The target is a DUF1330 domain-containing protein: MPQYLVRVELFGASSENYERLHANMDAIGIGREIVFAGGVKHLMPAGTYFGSSTLGVESVRDRVKTFANPLSPDRSAAIFACQVKDGEWSAFLYPA

The starting minibinder is: QEEVEKDDAEFALELLDILEEALDNDIEVSDEPGPFSAAAVQMAIDAIPYYAKLLAGIDPNMKYSASDVKNPDVRAKLKKLMAIVKKKLQ

Computed backbone of the complex, before any changes:
């Protein structure tokens, strides 16, 4: 199953809108947590999401756009998505 | 009027179809993952006022949650706006 790193920036969003974005990202399998070797979940940096989807990268981007733009009142959300080759990431993060 | 991409419209229409089915068949919204999850229903409810304003120039000034869909007045308003938005997205 392809893995994705997605970065989302909302503009003019409330804390409630950010919490809803987090929930929506989690609902599509690309939440704020990444699993390190040893099975321990770590928290991605603010605005950054990691997970798996059967969809291609353009479809992931467009699904995120659909629910992020309503949460971004000042301008359309900025969305960056890329596929991550399995195991080809490295990080210094804190446990969730 | 800002143009909506084809792939974007497909997911938005999918979400609106999910909400319409839940309203028409009184399907109970669940915290569990699936087509009638609270998240999927809320995504649809959020999309309606955004696309109504973007595509039809209607500002419904509404803020509903998935729990509000049991209210008949909310349900009627959502169905009316969904019909307008779906027509514009198709």
């Amino acid at each position: 199953m392809p893995q994705y790193l997605v970065r989302v920036e909302l503009f003019g969003a409330s804390s409630e809108n950010y919490e809803r974005l987090h929930a929506n990202m989690d609902a599509i399998g690309i939440g704020r947590e990444i699993v390190f070797a040893g099975g321990v979940k770590h928290l991605m940096p603010a605005g950054t999401y990691f997970g798996s989807s059967t969809l291609g990268v353009e479809s992931v981007r467009d699904r995120v756009k659909t629910f992020a733009n309503p949460l971004s009142p000042d301008r359309s959300a900025a969305i960056f998505a890329c596929q991550v080759k399995d195991g080809e990431w490295s990080a210094f993060l804190y446990p969730a | 009027q800002e143009e909506v991409e084809k792939d974007d419209a497909e997911f938005a229409l999918e979400l609106l179809d999910i909400l319409e089915e839940a309203l028409d068949n009184d399907i109970e919204v669940s915290d569990e993952p699936g087509p009638f999850s609270a998240a999927a229903v809320q995504m649809a409810i959020d999309a309606i006022p955004y696309y109504a304003k973007l595509l039809a120039g209607i500002d419904p000034n509404m803020k509903y949650s998935a729990s509000d869909v049991k209210n008949p007045d909310v349900r009627a308003k959502l169905k009316k706006l969904m019909a307008i938005v779906k027509k514009k997205l198709q």

All structures and changes in binding described here are predicted by a computational model, not measured.

What happens when the binder takes two swaps, Q to N at position 1 and S to K at position 65?

Prediction: This candidate ranks far better and becomes the parent sequence. Neither original loop residue has a steady target contact. Now N1 makes a backbone hydrogen bond to target N69, and binder K65 grazes target E16. Either swap or both could account for the gain.

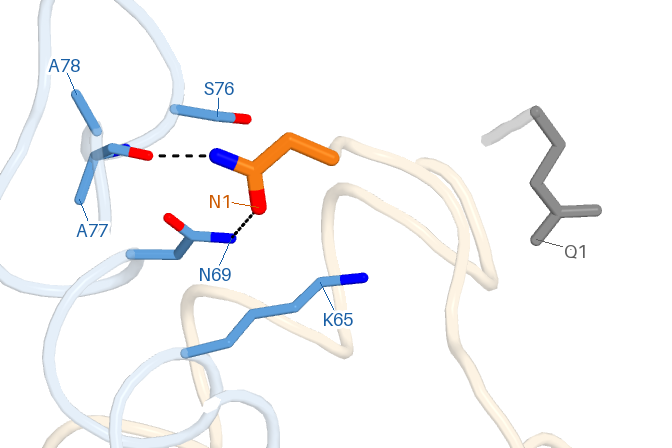
Q to N at position 1, with the old side chain overlaid in gray, the new one in orange, and target K65, N69, S76, A77 and A78 in blue. In every panel, a dashed line is a polar contact in that particular model; the discussion ignores those that don't recur across predictions.

How does E to Y at position 21, in the binder's first helix, fare?

Prediction: The ranking is about the same, so the parent sequence stays. Neither side chain holds a contact with the target, which probably explains the tolerance.

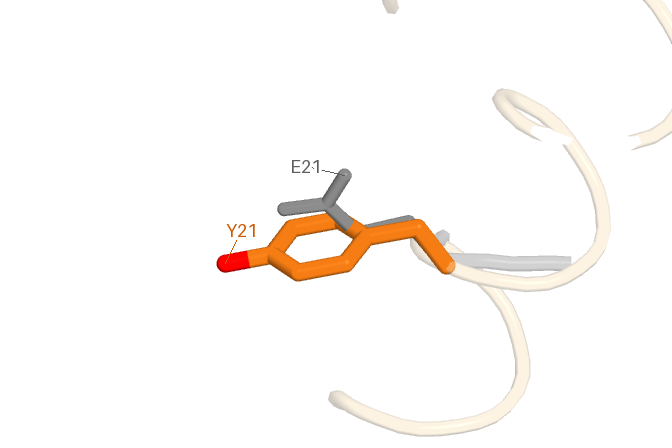
E to Y at position 21, with no target residue near enough to draw.

What follows from D to L at position 7, also in the first helix?

Prediction: It ranks far worse. Binder D7 hydrogen-bonds to target S59 and rests against target D62 despite their like charges. Leucine only brushes target R61 and D62, and binder D8 loses its salt bridge to target K65. The lost polar contacts seem to outweigh any relief from repulsion.

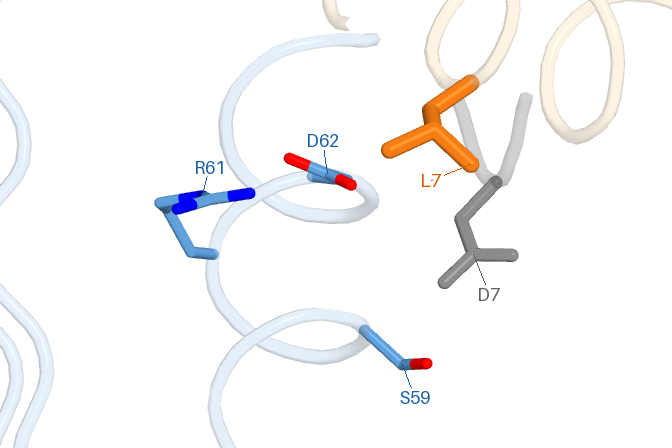
D to L at position 7, beside target S59, R61 and D62.

What does E to K at position 14 do?

Prediction: The candidate ranks far worse. From the first helix, binder E14 forms a salt bridge with target R63, whereas the lysine version cannot be placed reliably on the target. The reversed charge likely turns attraction into repulsion.

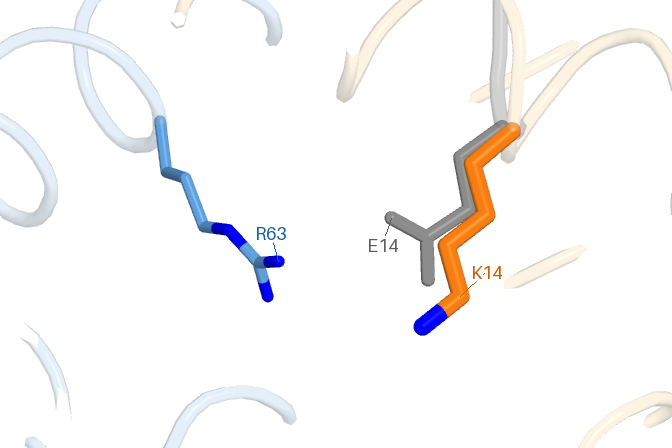
E to K at position 14, with target R63.

How does F to E at position 11, in the same helix, compare?

Prediction: It ranks far worse than the parent sequence. The ring of binder F11 lies against target R63 and T66, and with glutamate no dependable complex emerges. A flexible, charged side chain probably cannot replace that broad packing surface.

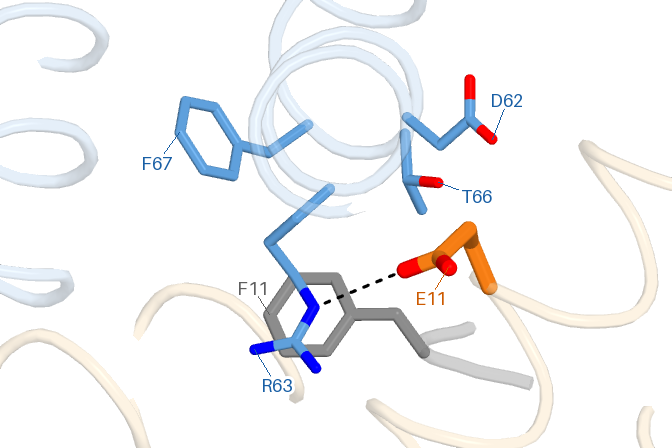
F to E at position 11, among target D62, R63, T66 and F67.

What comes of E to S at position 5, in the loop before the first helix?

Prediction: This one ranks better and is carried forward. Binder E5 only skims target D62 and K65, while serine hydrogen-bonds to that aspartate. Binder E2 also gains a hydrogen bond to target S76. A small, neutral donor plausibly suits the acidic D62 better than another acid does.

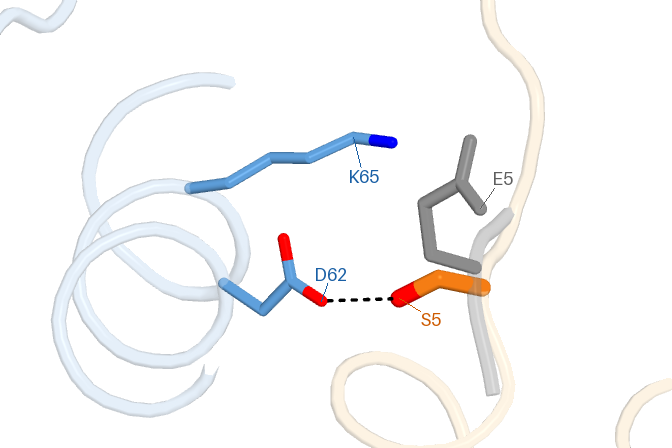
E to S at position 5, near target D62 and K65.

What is the effect of A to N at position 12, in the first helix?

Prediction: The ranking is far worse. Binder A12 lightly touches target T66, and asparagine leaves the binder's placement uncertain. The contacts do not explain so large a drop, though asparagine generally suits helices less well than alanine.

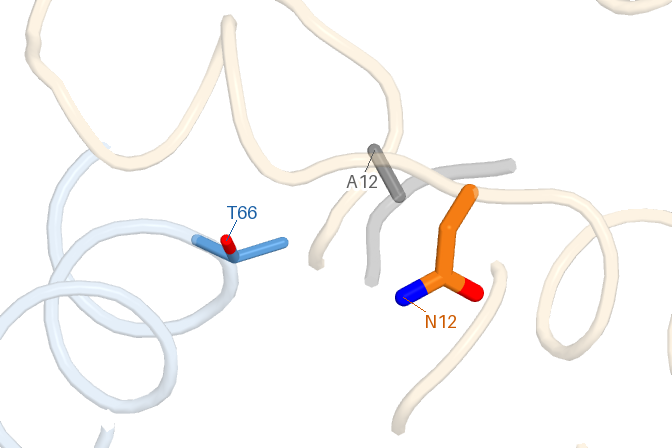
A to N at position 12, overlaid on the parent's pose beside target T66.

And A to L at position 12?

Prediction: It ranks about level and is not kept. Leucine packs against target T66, and binder Y51 gains a hydrogen bond to that residue's backbone. Meanwhile, binder D8 presses against the like-charged target D62, and binder E2 loses its bond to target S76. These changes may cancel. Since leucine fits, size alone is unlikely to explain the asparagine result.

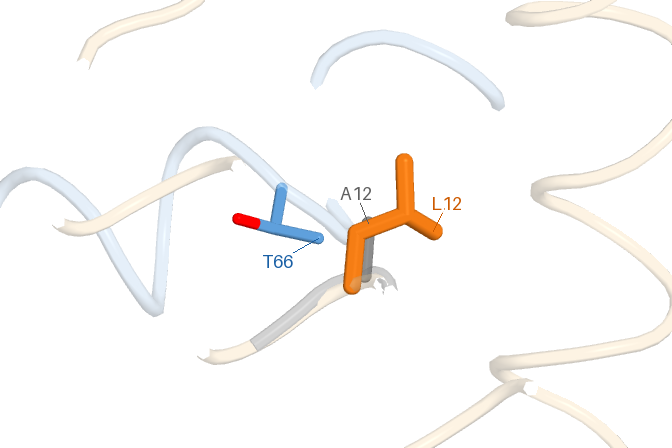
A to L at position 12, with target T66.

What if D to R at position 8, in the first helix, comes with K to H at binder position 65?

Prediction: Together they rank far worse. Binder D8 has a salt bridge to target K65 and a hydrogen bond to target T66. Arginine makes neither, though it lies against target D62 and K65, and binder E3 loses its backbone hydrogen bond to that lysine. New hydrogen bonds link binder H65 to target R20 and binder Y50 to target N69. A positive charge beside target K65 is a plausible cause, but neither swap is tested alone.

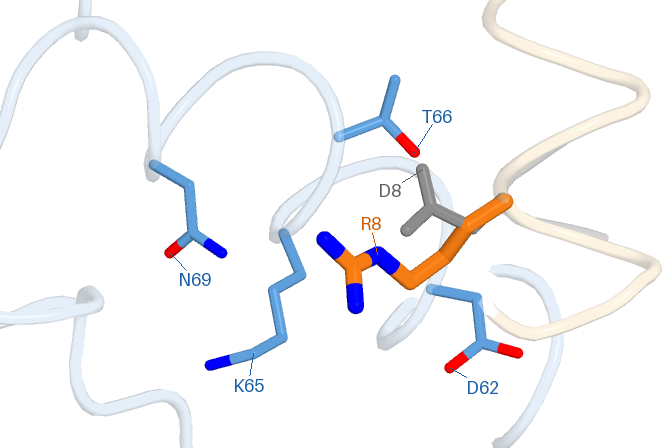
D to R at position 8, with target D62, K65, T66 and N69.

Where does D to E at position 8 land?

Prediction: It ranks better and joins the parent sequence. Glutamate keeps the salt bridge to target K65 and packs against target T66 instead of hydrogen-bonding to it. Elsewhere, binder K65 gains a salt bridge to target E16, while binder E2 loses its bond to target S76. The same charge with a longer reach appears to fit well here.

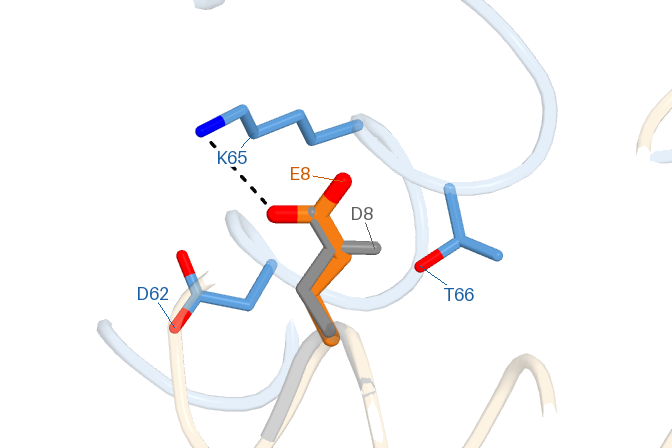
D to E at position 8, beside target D62, K65 and T66.

With S5 and E8 now in the binder, how does F to E at position 11 fare?

Prediction: Again it ranks far worse. This time glutamate contacts target D62 and forms a salt bridge with target R63, but the packing on target T66 is gone. So are the hydrogen bonds from binder E3, S5 and D7 to target K65, D62 and S59, respectively. A salt bridge seems a poor trade for the ring.

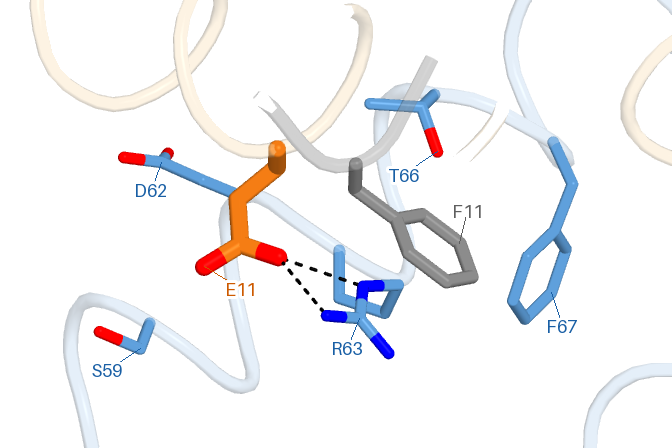
F to E at position 11, with target S59, D62, R63, T66 and F67.

What about F to L at position 11?

Prediction: Leucine also ranks far worse. Where phenylalanine sits against target R63 and T66, this candidate finds no convincing bound arrangement. Being hydrophobic is apparently not enough.

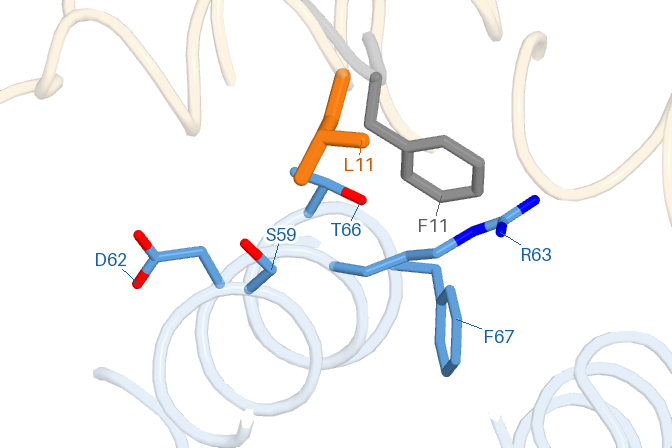
F to L at position 11, near target S59, D62, R63, T66 and F67.

How does F to V at position 11 turn out?

Prediction: It ranks far worse. The modelled complex is too uncertain to assign contacts, but the short, branched valine probably cannot span target R63 and T66 as the ring does.

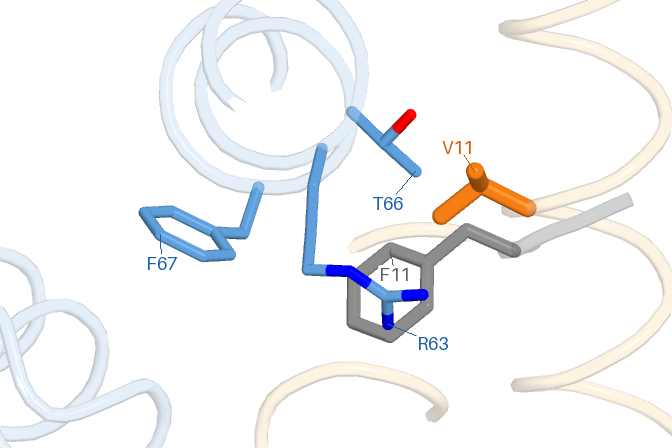
F to V at position 11, beside target R63, T66 and F67.

What results from F to W at position 11 together with L to E at position 15?

Prediction: The pair ranks far worse. Tryptophan retains the packing on target R63 and T66 and reaches target L55. A helical turn away, binder L15 only grazes target T66, while its replacement forms a salt bridge with target R63. Binder E14 loses its own bridge to that arginine, and binder D7 no longer packs against target S59. The larger ring, the competing acid or both may be responsible.

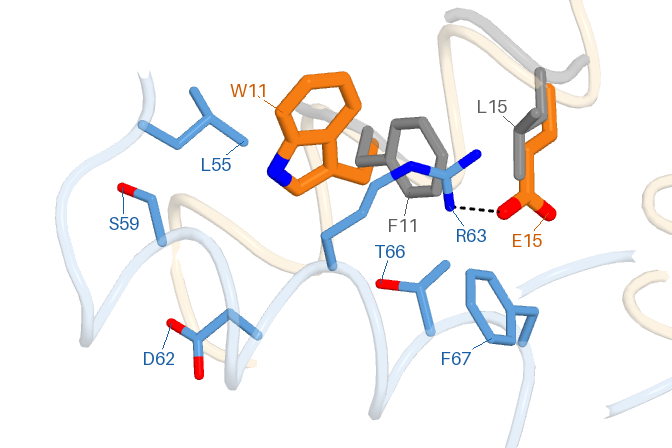
F to W at position 11 and L to E at position 15, with target residues including L55, S59, R63 and T66.

What does Y to L at position 50, in the binder's second helix, do?

Prediction: This candidate ranks worse. Both side chains lie against target N69 and P70. Binder N1 picks up contact with target S76, while binder E8 loses its packing on target T66. The flat ring may cover the proline better, though the contacts do not settle this.

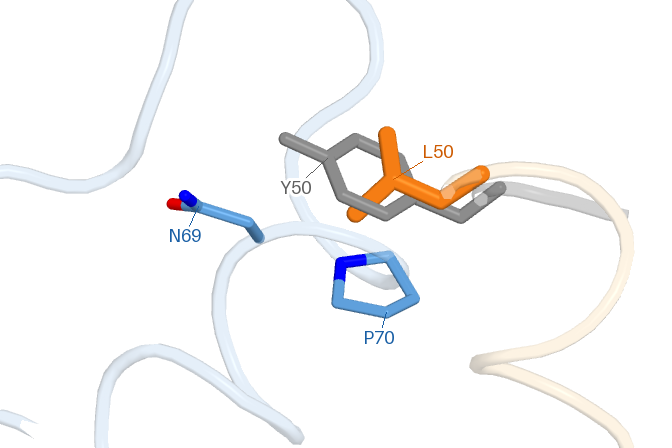
Y to L at position 50, with target N69 and P70.

How do A to I at position 40 and K to N at position 70 fare together?

Prediction: They rank far worse. Binder A40, in the second helix, and K70, in the third, have no lasting target contacts, yet the altered binder cannot be positioned with confidence. The contacts offer no explanation, and neither swap can be singled out.

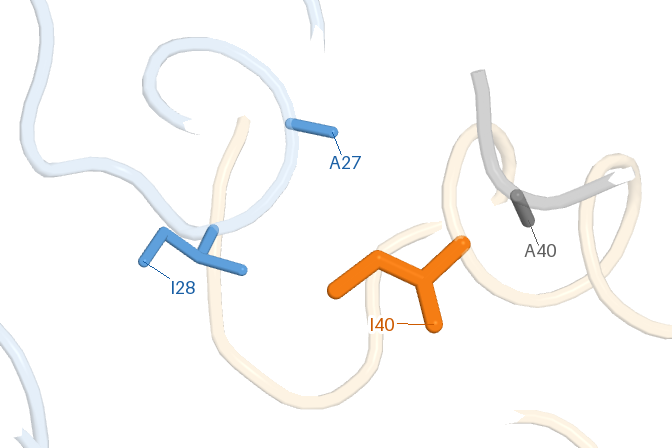
A to I at position 40, near target A27 and I28.

What happens with D to E at position 7?

Prediction: The ranking is essentially unchanged, and the binder keeps D7. Glutamate still packs against target S59 and D62 but trades the hydrogen bond to S59 for a salt bridge with target R63. Binder E2 regains its bond to target S76. Unlike leucine, either acid supplies a polar contact, which may be what this position needs.

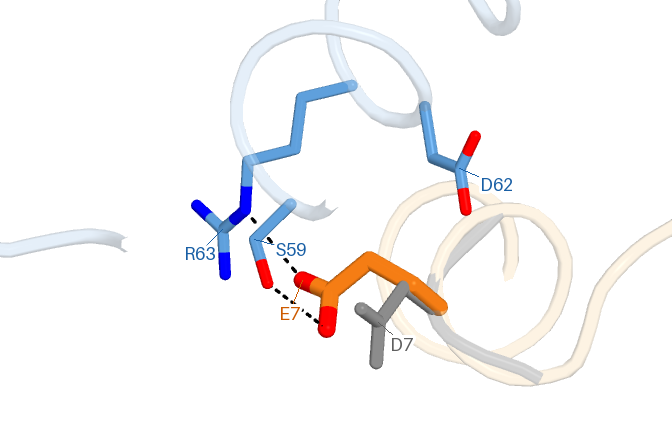
D to E at position 7, beside target S59, D62 and R63.

The best design overall carries Q to N at position 1, E to S at position 5, D to E at position 8 and S to K at position 65. It ranks far better than the start, and its interface is predicted with confidence.

Its sequence is: NEEVSKDEAEFALELLDILEEALDNDIEVSDEPGPFSAAAVQMAIDAIPYYAKLLAGIDPNMKYKASDVKNPDVRAKLKKLMAIVKKKLQ

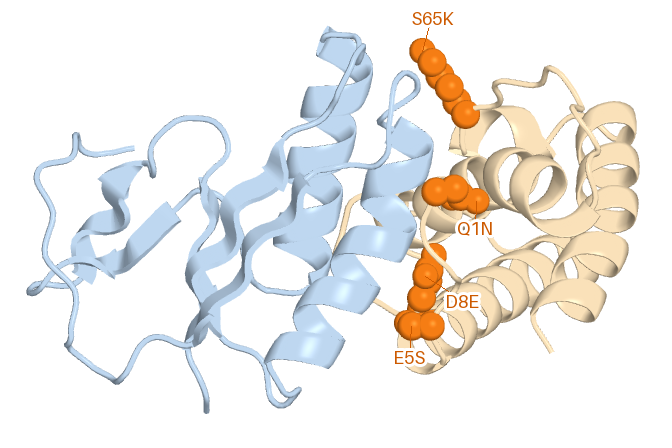
The whole final complex, with the target in pale blue, the binder in pale orange and side chains that differ from the start as orange spheres.

Against this target, the predictions favor a first helix with phenylalanine at position 11, lying on target R63 and T66, flanked by acids. Binder E8 pairs with target K65, binder E14 pairs with target R63, and either D or E serves at position 7 beside target S59. In the preceding loop, a small hydrogen-bond donor at position 5 suits target D62.

On the second helix, tyrosine is preferred to leucine at position 50, against target N69 and P70. Binder M43 rests on target N24 and F67, and binder Q42 and D46 meet target R20, though no swap tests these residues. Binder N1 and K65 are favored as a pair, with the lysine reaching target E16.

The predictions argue against acidic or aliphatic replacements at binder position 11, leucine at 7, asparagine at 12, and a positive charge at 14 or, less certainly, at 8. They also suggest that a new salt bridge is worth little when it displaces established contacts.